The starting design is a 117-residue nanobody set against a Paenibacillus protein containing a response regulatory domain.

Target sequence: MRAILVDDEQLALRQLRQMLECDVGGVEVIEMCMDPSQVVDMTTKHQPDVVFLDIHMPGINGLQLGEQLQSAVPGTEIVFVTGCGQCTADAFKLNALDYILKPIQADRLRQTVQHLREKQKANEETDLNSQRH

Starting nanobody: QVQLQESGGGLVEAGGSLRLSCLGSGLTDDVILMGWFRQAPGKEREFVASIIWNYGDTNYADSVKGRFTISRDNAKNTVYLQMSSLKPEDTAVYYCAGLYRGGPTVWGQGTQVTVSS

Folding the sequences together gives this model.
């Protein structure tokens, strides 16, 4: 499972990477991005399975960025990771996979990754059934 | 497999109050976000209020701030919308919405709220 992490704080990126690669496991962090203006191009280029996206970044609303990603890279899941508990209205519009408040707990993140794996398996089973016709 | 059932809608006079309930079946530790939306005839569905299930943080549309309160009862797997100081422009079908881990947003069937002048 390949992930891109987006946060304007370097410590937040390093902590999330360590949790995903070491504590949870089975997730490869292929890029870490501090500049929200580069996220759409980076995601389009790499085609990750998931983007972990901070909502509150200087100069951009992460929910708007999530909408752009869903339109540009519809095969990529979006997980919001934020300290902002009041930024939820557009999450329903985007059908975000998860909405995680900081500080991130490993058990909470493990559940998110488990759901990503289940969704990936379901998509593979649908494709296999279509090929049998 | 998660299903949402709204109740508590009805006819009420302007200035009145009404409490909507949303009962979730299959609600356990999987619910992330619950909310209320509304759709008036001929209009798009609009956001009303939301609550982050495990954290309790709330958010409201500007048009309902100070008049509506979203709350939850974890033991009953139920979300509430307490509506007060109702206006004719609050007339709509009200939908409960739930974001569950690993799944798309689930919508209820809706409950009609009619505010007469």
């Amino acid at each position: 499972m390949r992930a891109i992490l987006v946060d304007d704080e370097q410590l937040a990126l390093r902590q999330l990477r360590q949790m995903l690669e070491c504590d949870v496991g089975g997730v490869e962090v292929i890029e870490m991005c501090m500049d929200p203006s580069q996220v759409v191009d980076m995601t389009t280029k790499h085609q990750p399975d998931v983007v972990f996206l901070d909502i509150h970044m200087p100069g951009i609303n992460g929910l708007q960025l999530g909408e752009q990603l869903q339109s540009a890279v519809p095969g990529t899941e979006i997980v919001f990771v934020t300290g902002c508990g009041q930024c939820t209205a557009d999450a329903f519009k985007l059908n975000a996979l998860d909405y995680i408040l900081k500080p991130i707990q490993a058990d909470r993140l493990r559940q998110t990754v488990q759901h990503l794996r289940e969704k990936q398996k379901a998509n593979e089973e649908t494709d296999l059934n279509s090929q049998r016709h | 497999q998660v299903q949402l059932q709204e109740s508590g809608g009805g006819l009420v006079e302007a200035g009145g109050s009404l409490r909507l309930s949303c009962l979730g079946s299959g609600l356990t530790d999987d619910v992330i976000l619950m909310g209320w939306f509304r759709q008036a005839p001929g209009k798009e569905r609009e956001f009303v209020a939301s609550i982050i299930w495990n954290y309790g943080d709330t958010n409201y549309a500007d048009s309902v701030k100070g008049r509506f309160t979203i709350s939850r009862d974890n033991a009953k797997n139920t979300v509430y919308l307490q509506m007060s100081s109702l206006k004719p422009e609050d007339t709509a079908v009200y939908y409960c919405a739930g974001l569950y881990r690993g799944g798309p947003t689930v919508w209820g069937q809706g409950t009609q709220v009619t505010v007469s002048s």

Numbering runs sequentially along each chain, not by an antibody scheme. All structures and binding outcomes here are predictions from modelled interfaces, not measurements.

The binder gathers L33, F37, S50 and A97 around the target's helical F92, while its F47 meets target A89. In CDR1, I32 lies against the target strand at D98 and Y99. CDR2 covers target G85, Q86, T88, Y99 and L101. In CDR3, R101 forms a salt bridge with target D98 but sits near the like-charged target R108, and T105 hydrogen-bonds to target N95 and the F92 backbone. All substitutions are in the binder.

## Variant 1

S50->F/G102->A seems, in the prediction, to hurt binding badly. In the starting design, S50 in CDR2 hydrogen-bonds to target T88 and touches F92, while G102 in CDR3 only grazes target L97. The variant has no reliable pose. Phenylalanine cannot make that hydrogen bond and may crowd the site, though alanine could also contribute.

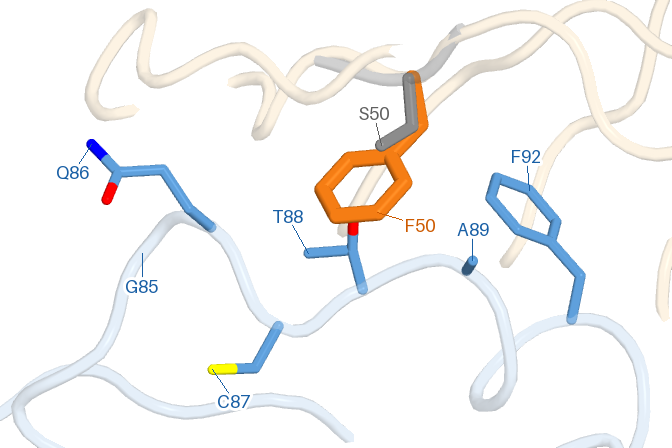
S50->F overlaid on the earlier pose near target T88 and F92, with the old side chain gray, the new one orange and target residues blue. These views use one predicted model apiece and draw its polar contacts as dashes; the text goes by what most predictions agree on, which may be fewer bonds.

## Variant 2

After L33->Q/I52->V, the binder is expected to lose affinity. L33 in CDR1 normally rests on target T88 and F92, and I52 in CDR2 spans target G85, T88, Y99 and L101. No dependable pose emerges. Either added polarity or a shorter side chain could loosen this largely nonpolar packing.

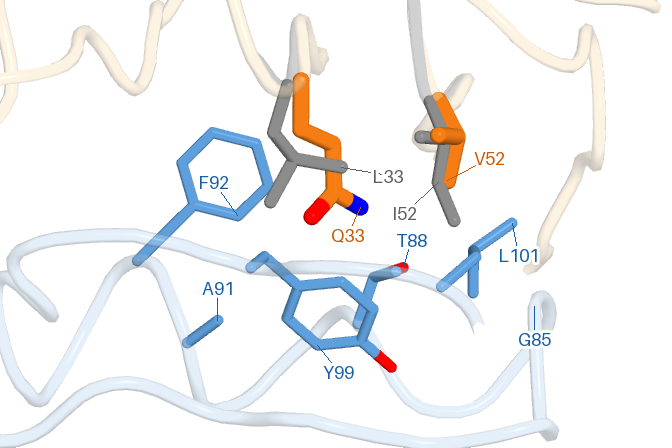
L33->Q/I52->V overlaid on the earlier pose, with target T88, F92, Y99 and L101.

## Variant 3

With G103->S, predicted binding holds steady. This CDR3 glycine has no stable target contact, and serine merely brushes target N95. Binder R101 and P104 pick up contacts with target L97 and N95, respectively, without evident benefit. The starting design remains the current lead.

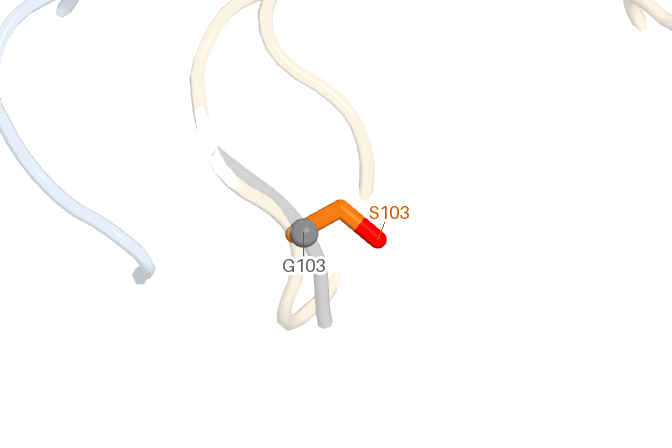
G103->S, with the old binder overlaid on the new pose and no target residue near enough to draw.

## Variant 4

Predicted affinity for the Y55->I/L99->D variant goes down. Y55 in CDR2 had rested on target L101, and L99 in CDR3 had skimmed target F92, N95 and A96. The new pose is uncertain. Removing the ring and placing a charge beside nonpolar groups are both plausible costs.

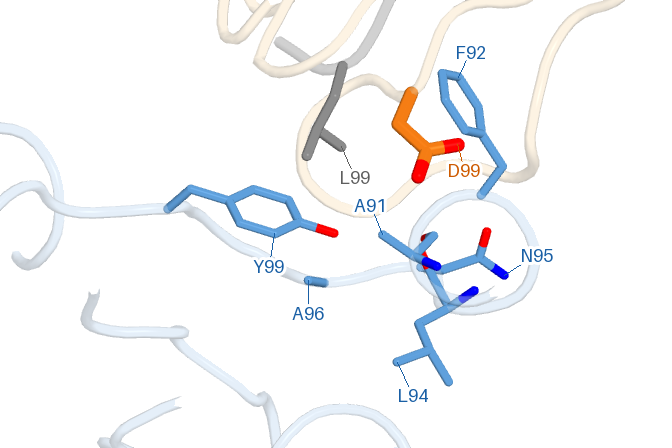
L99->D near target A91, F92, N95 and A96.

## Variant 5

The I32->N/Y55->N variant seems to bind less strongly than the current lead in the model. Small polar amides replace the side chains that cover target D98, Y99 and L101, and no trustworthy pose results. Lost hydrophobic packing at either position could be responsible.

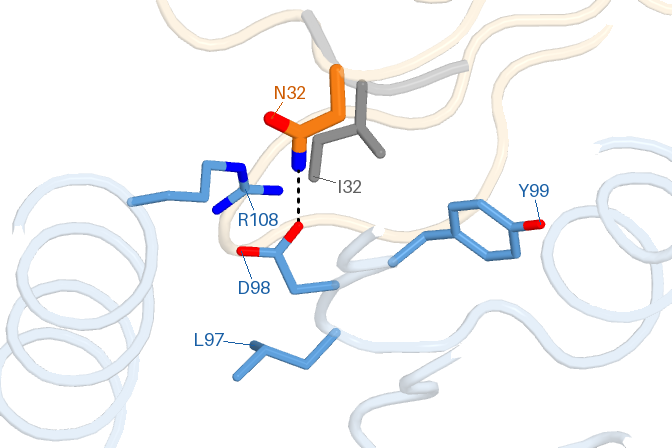
I32->N beside target L97, D98, Y99 and R108.

## Variant 6

N54->D is predicted to help binding greatly. The CDR2 asparagine has no lasting contact, whereas aspartate, nearly identical in shape, forms a salt bridge with target R108. That pairing probably outweighs its nearness to the acidic target D98. Elsewhere, binder R101 settles on target L97, G102 gains a backbone hydrogen bond with target A96, and I32 leaves target D98. This variant becomes the current lead.

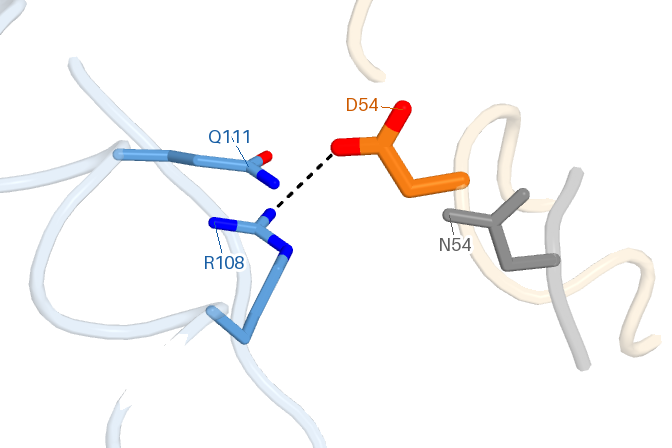
N54->D with target R108 and Q111.

## Variant 7

After D30->T/Y55->R, the binder is expected to show a large loss in affinity. In the current lead, Y55 lies against target I100, L101 and R108, hydrogen-bonding to R108 and the L101 backbone. Arginine keeps only the L101 interactions, and its charge may be unwelcome near R108. Position 30 in CDR1 loses a faint contact with target H115, and binder R101 comes off target L97.

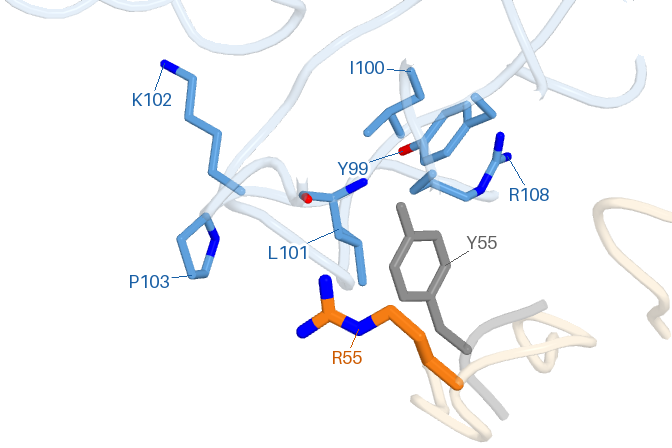
Y55->R with target I100, L101 and R108.

## Variant 8

With I52->L/L99->M, predicted binding improves. L52 touches the same target residues as isoleucine. L99 only skimmed the target, but the longer, flexible methionine fits against target A91 and A96. Binder D54 also no longer sits close to target D98. Better filling of a nonpolar patch is plausible, although neither substitution is tested alone. Both pass into the new current lead.

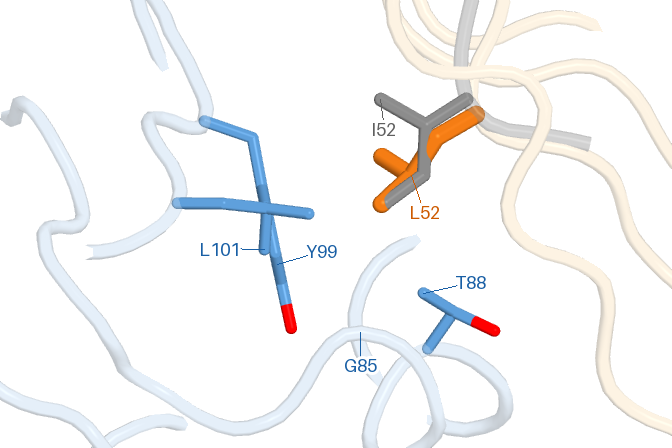
I52->L among target G85, T88, Y99 and L101.

## Variant 9

Predicted affinity for the Y55->F/T58->S variant drops sharply. Without the hydroxyl, F55 still touches target L101 but loses the hydrogen bond to its backbone and the contacts with target I100 and R108. The salt bridge from binder D54 disappears too, as does L52's contact with target T88. Position 58 gives up only marginal contact with target G85 and Q86, so the hydroxyl is the likelier, though unproven, cause.

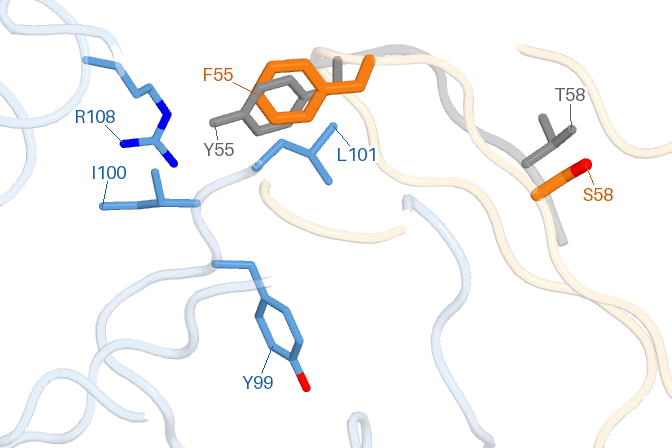
Y55->F/T58->S with target Y99, I100, L101 and R108.

## Variant 10

In the model, the G102->R/G103->R variant seems to bind about as strongly as the current lead. G102 uses its backbone to hydrogen-bond with target A96 and K119. R102 keeps the A96 bond, reaches target E77, L97 and K119, and hydrogen-bonds to the H115 backbone, but repulsion from K119 may offset these gains. R103, like glycine, only grazes target L94 and N95. The pair is not kept.

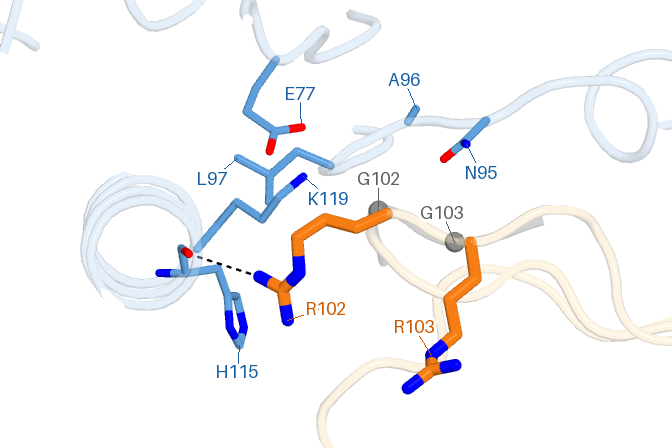
G102->R/G103->R with target E77, A96, L97, H115 and K119.

## Variant 11

Y55->L/P104->H is predicted to hurt binding severely. Leucine lacks the ring and hydroxyl with which tyrosine engages target I100, L101 and R108. Histidine replaces a CDR3 proline that hardly meets target N95 but may stiffen the loop. With no reliable pose, their effects cannot be separated.

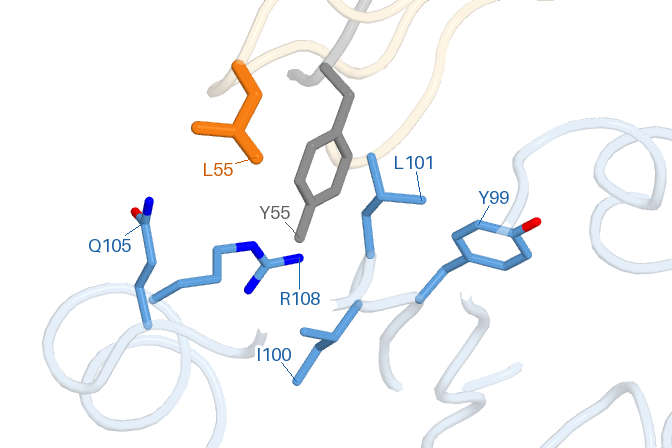
Y55->L near target I100, L101 and R108.

## Variant 12

After G98->N/P104->K, the binder is expected to lose affinity. Position 98 loses its slight touch on target F92, lysine brushes target N95 as proline did, and binder M99 gains contact with F92. These contacts explain little; replacing glycine and proline may disturb the shape of CDR3.

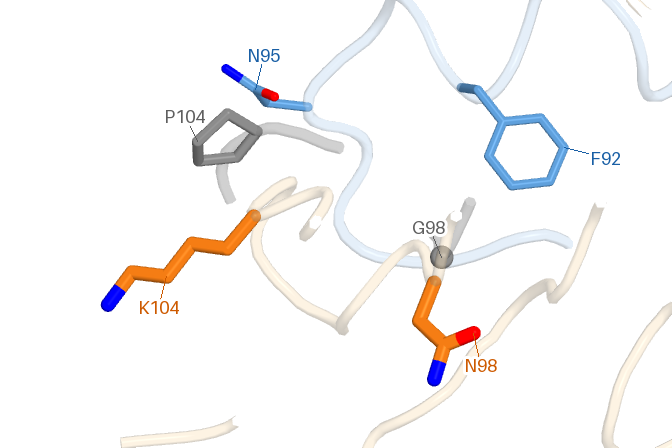
G98->N/P104->K with target F92 and N95.

## Variant 13

With G102->R alone, predicted binding weakens. Glycine's backbone hydrogen bonds to target A96 and K119 vanish, and arginine finds no stable contact in exchange. Comparison with variant 10 suggests that R103 compensates for R102 there.

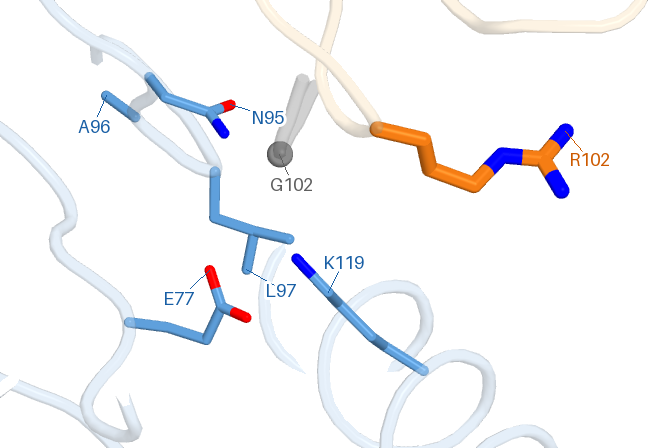
G102->R near target E77, A96, L97 and K119.

## Variant 14

Predicted affinity for the G103->P variant goes down. Glycine skims target L94 and N95, and proline only N95, a small difference. Since serine and arginine appear tolerated here, proline's restricted backbone is the likelier problem.

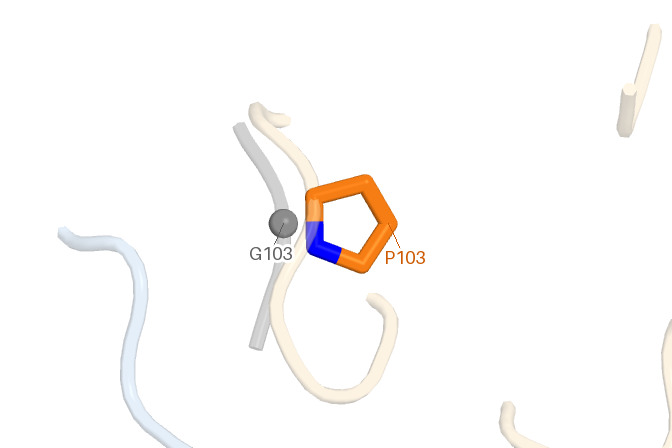
G103->P, with no target residue close enough to be drawn.

## Variant 15

The D57->V/G103->R variant seems, by prediction, to bind about as strongly as the current lead. In CDR2, valine keeps aspartate's contact with target G85 but not L101, and binder Y55 slips off target R108. R103 remains peripheral, while binder M99 and P104 gain contact with target F92 and N95, respectively. Gains and losses may cancel, and the current lead stays.

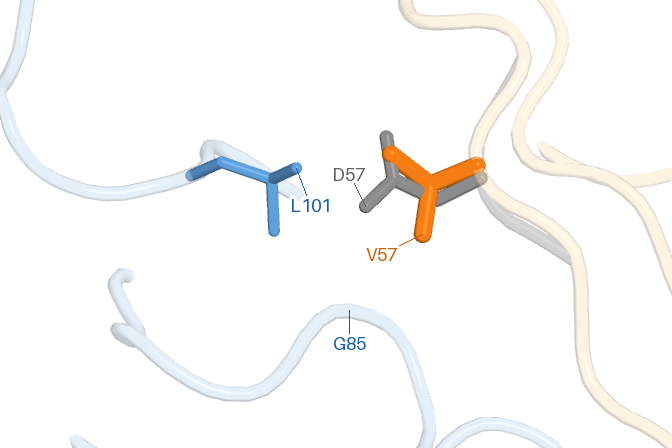
D57->V with target G85 and L101.

## Variant 16

Y100->L/G103->R is predicted to help binding. Position 100 in CDR3 just brushes target A96 before and after, and position 103 likewise skims target L94 and N95. Binder M99 and P104 again close onto target F92 and N95, this time with D57 retained and no contacts lost. The effect may be indirect, through loop shape, and neither substitution can claim it alone. This becomes the current lead.

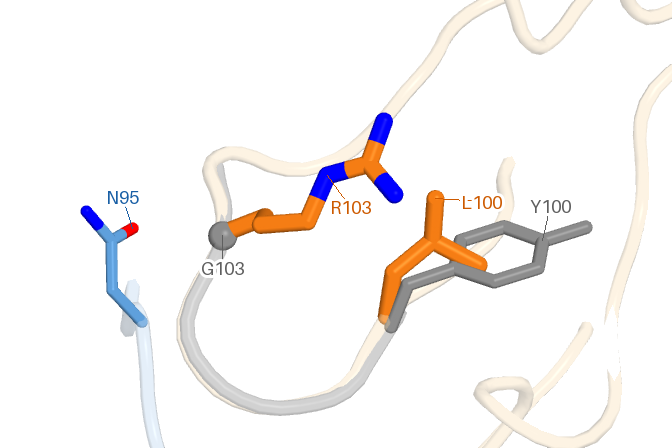
Y100->L/G103->R with target N95.

## Variant 17

After D54->W/T105->V, the binder is expected to show lower affinity than the current lead. Tryptophan lies against target R108 but cannot form the salt bridge. Valine still touches target F92 but lacks threonine's hydroxyl and loses the hydrogen bond to that residue's backbone. Either lost polar interaction could matter.

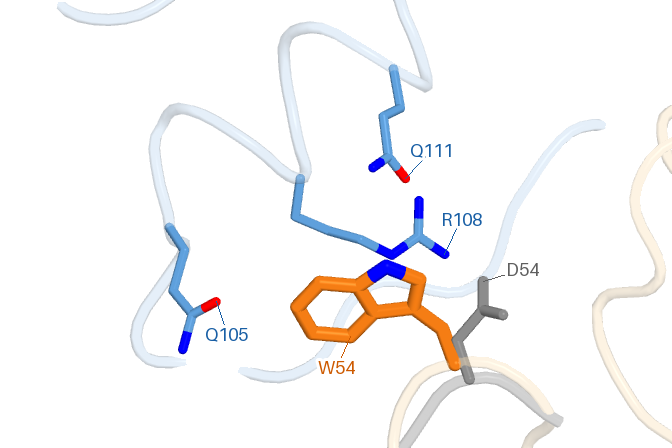
D54->W with target Q105, R108 and Q111.

## The final design and what the target favors

The best design is variant 16, carrying I52->L/N54->D/L99->M/Y100->L/G103->R. It has a confidently modelled interface and is predicted to bind far better than the start.

Final nanobody: QVQLQESGGGLVEAGGSLRLSCLGSGLTDDVILMGWFRQAPGKEREFVASILWDYGDTNYADSVKGRFTISRDNAKNTVYLQMSSLKPEDTAVYYCAGMLRGRPTVWGQGTQVTVSS

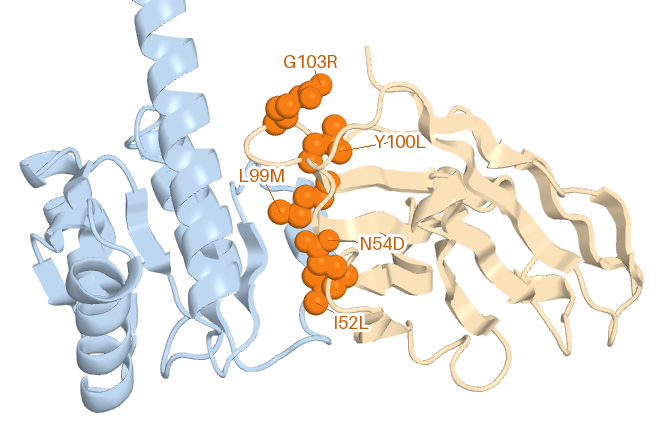
The whole final complex, with the target pale blue, the binder pale orange and side chains that differ from the start as orange spheres.

The predictions favor a largely nonpolar cradle for target F92 and the neighbouring helix, built from binder L33, F37, F47, A97 and M99, with a small hydroxyl side chain at 50 to meet target T88. Aliphatic side chains at binder 32 and 52 cover target Y99.

The clearest preference is aspartate at binder 54, opposite target R108. Beside it, the predictions favor tyrosine at 55, which offers both packing and a hydrogen bond to the target L101 backbone. Every variant replacing it fares worse, although each carries a second substitution.

In CDR3, they favor keeping R101 against target D98, glycine at 102 for backbone pairing with target A96, and threonine at 105 for the target F92 backbone. Position 103 accepts serine or arginine. They argue against proline at 103 and a lone arginine at 102 and, less conclusively, against bulk at 50, polar side chains at 32, 33 or 99, and replacing G98 or P104.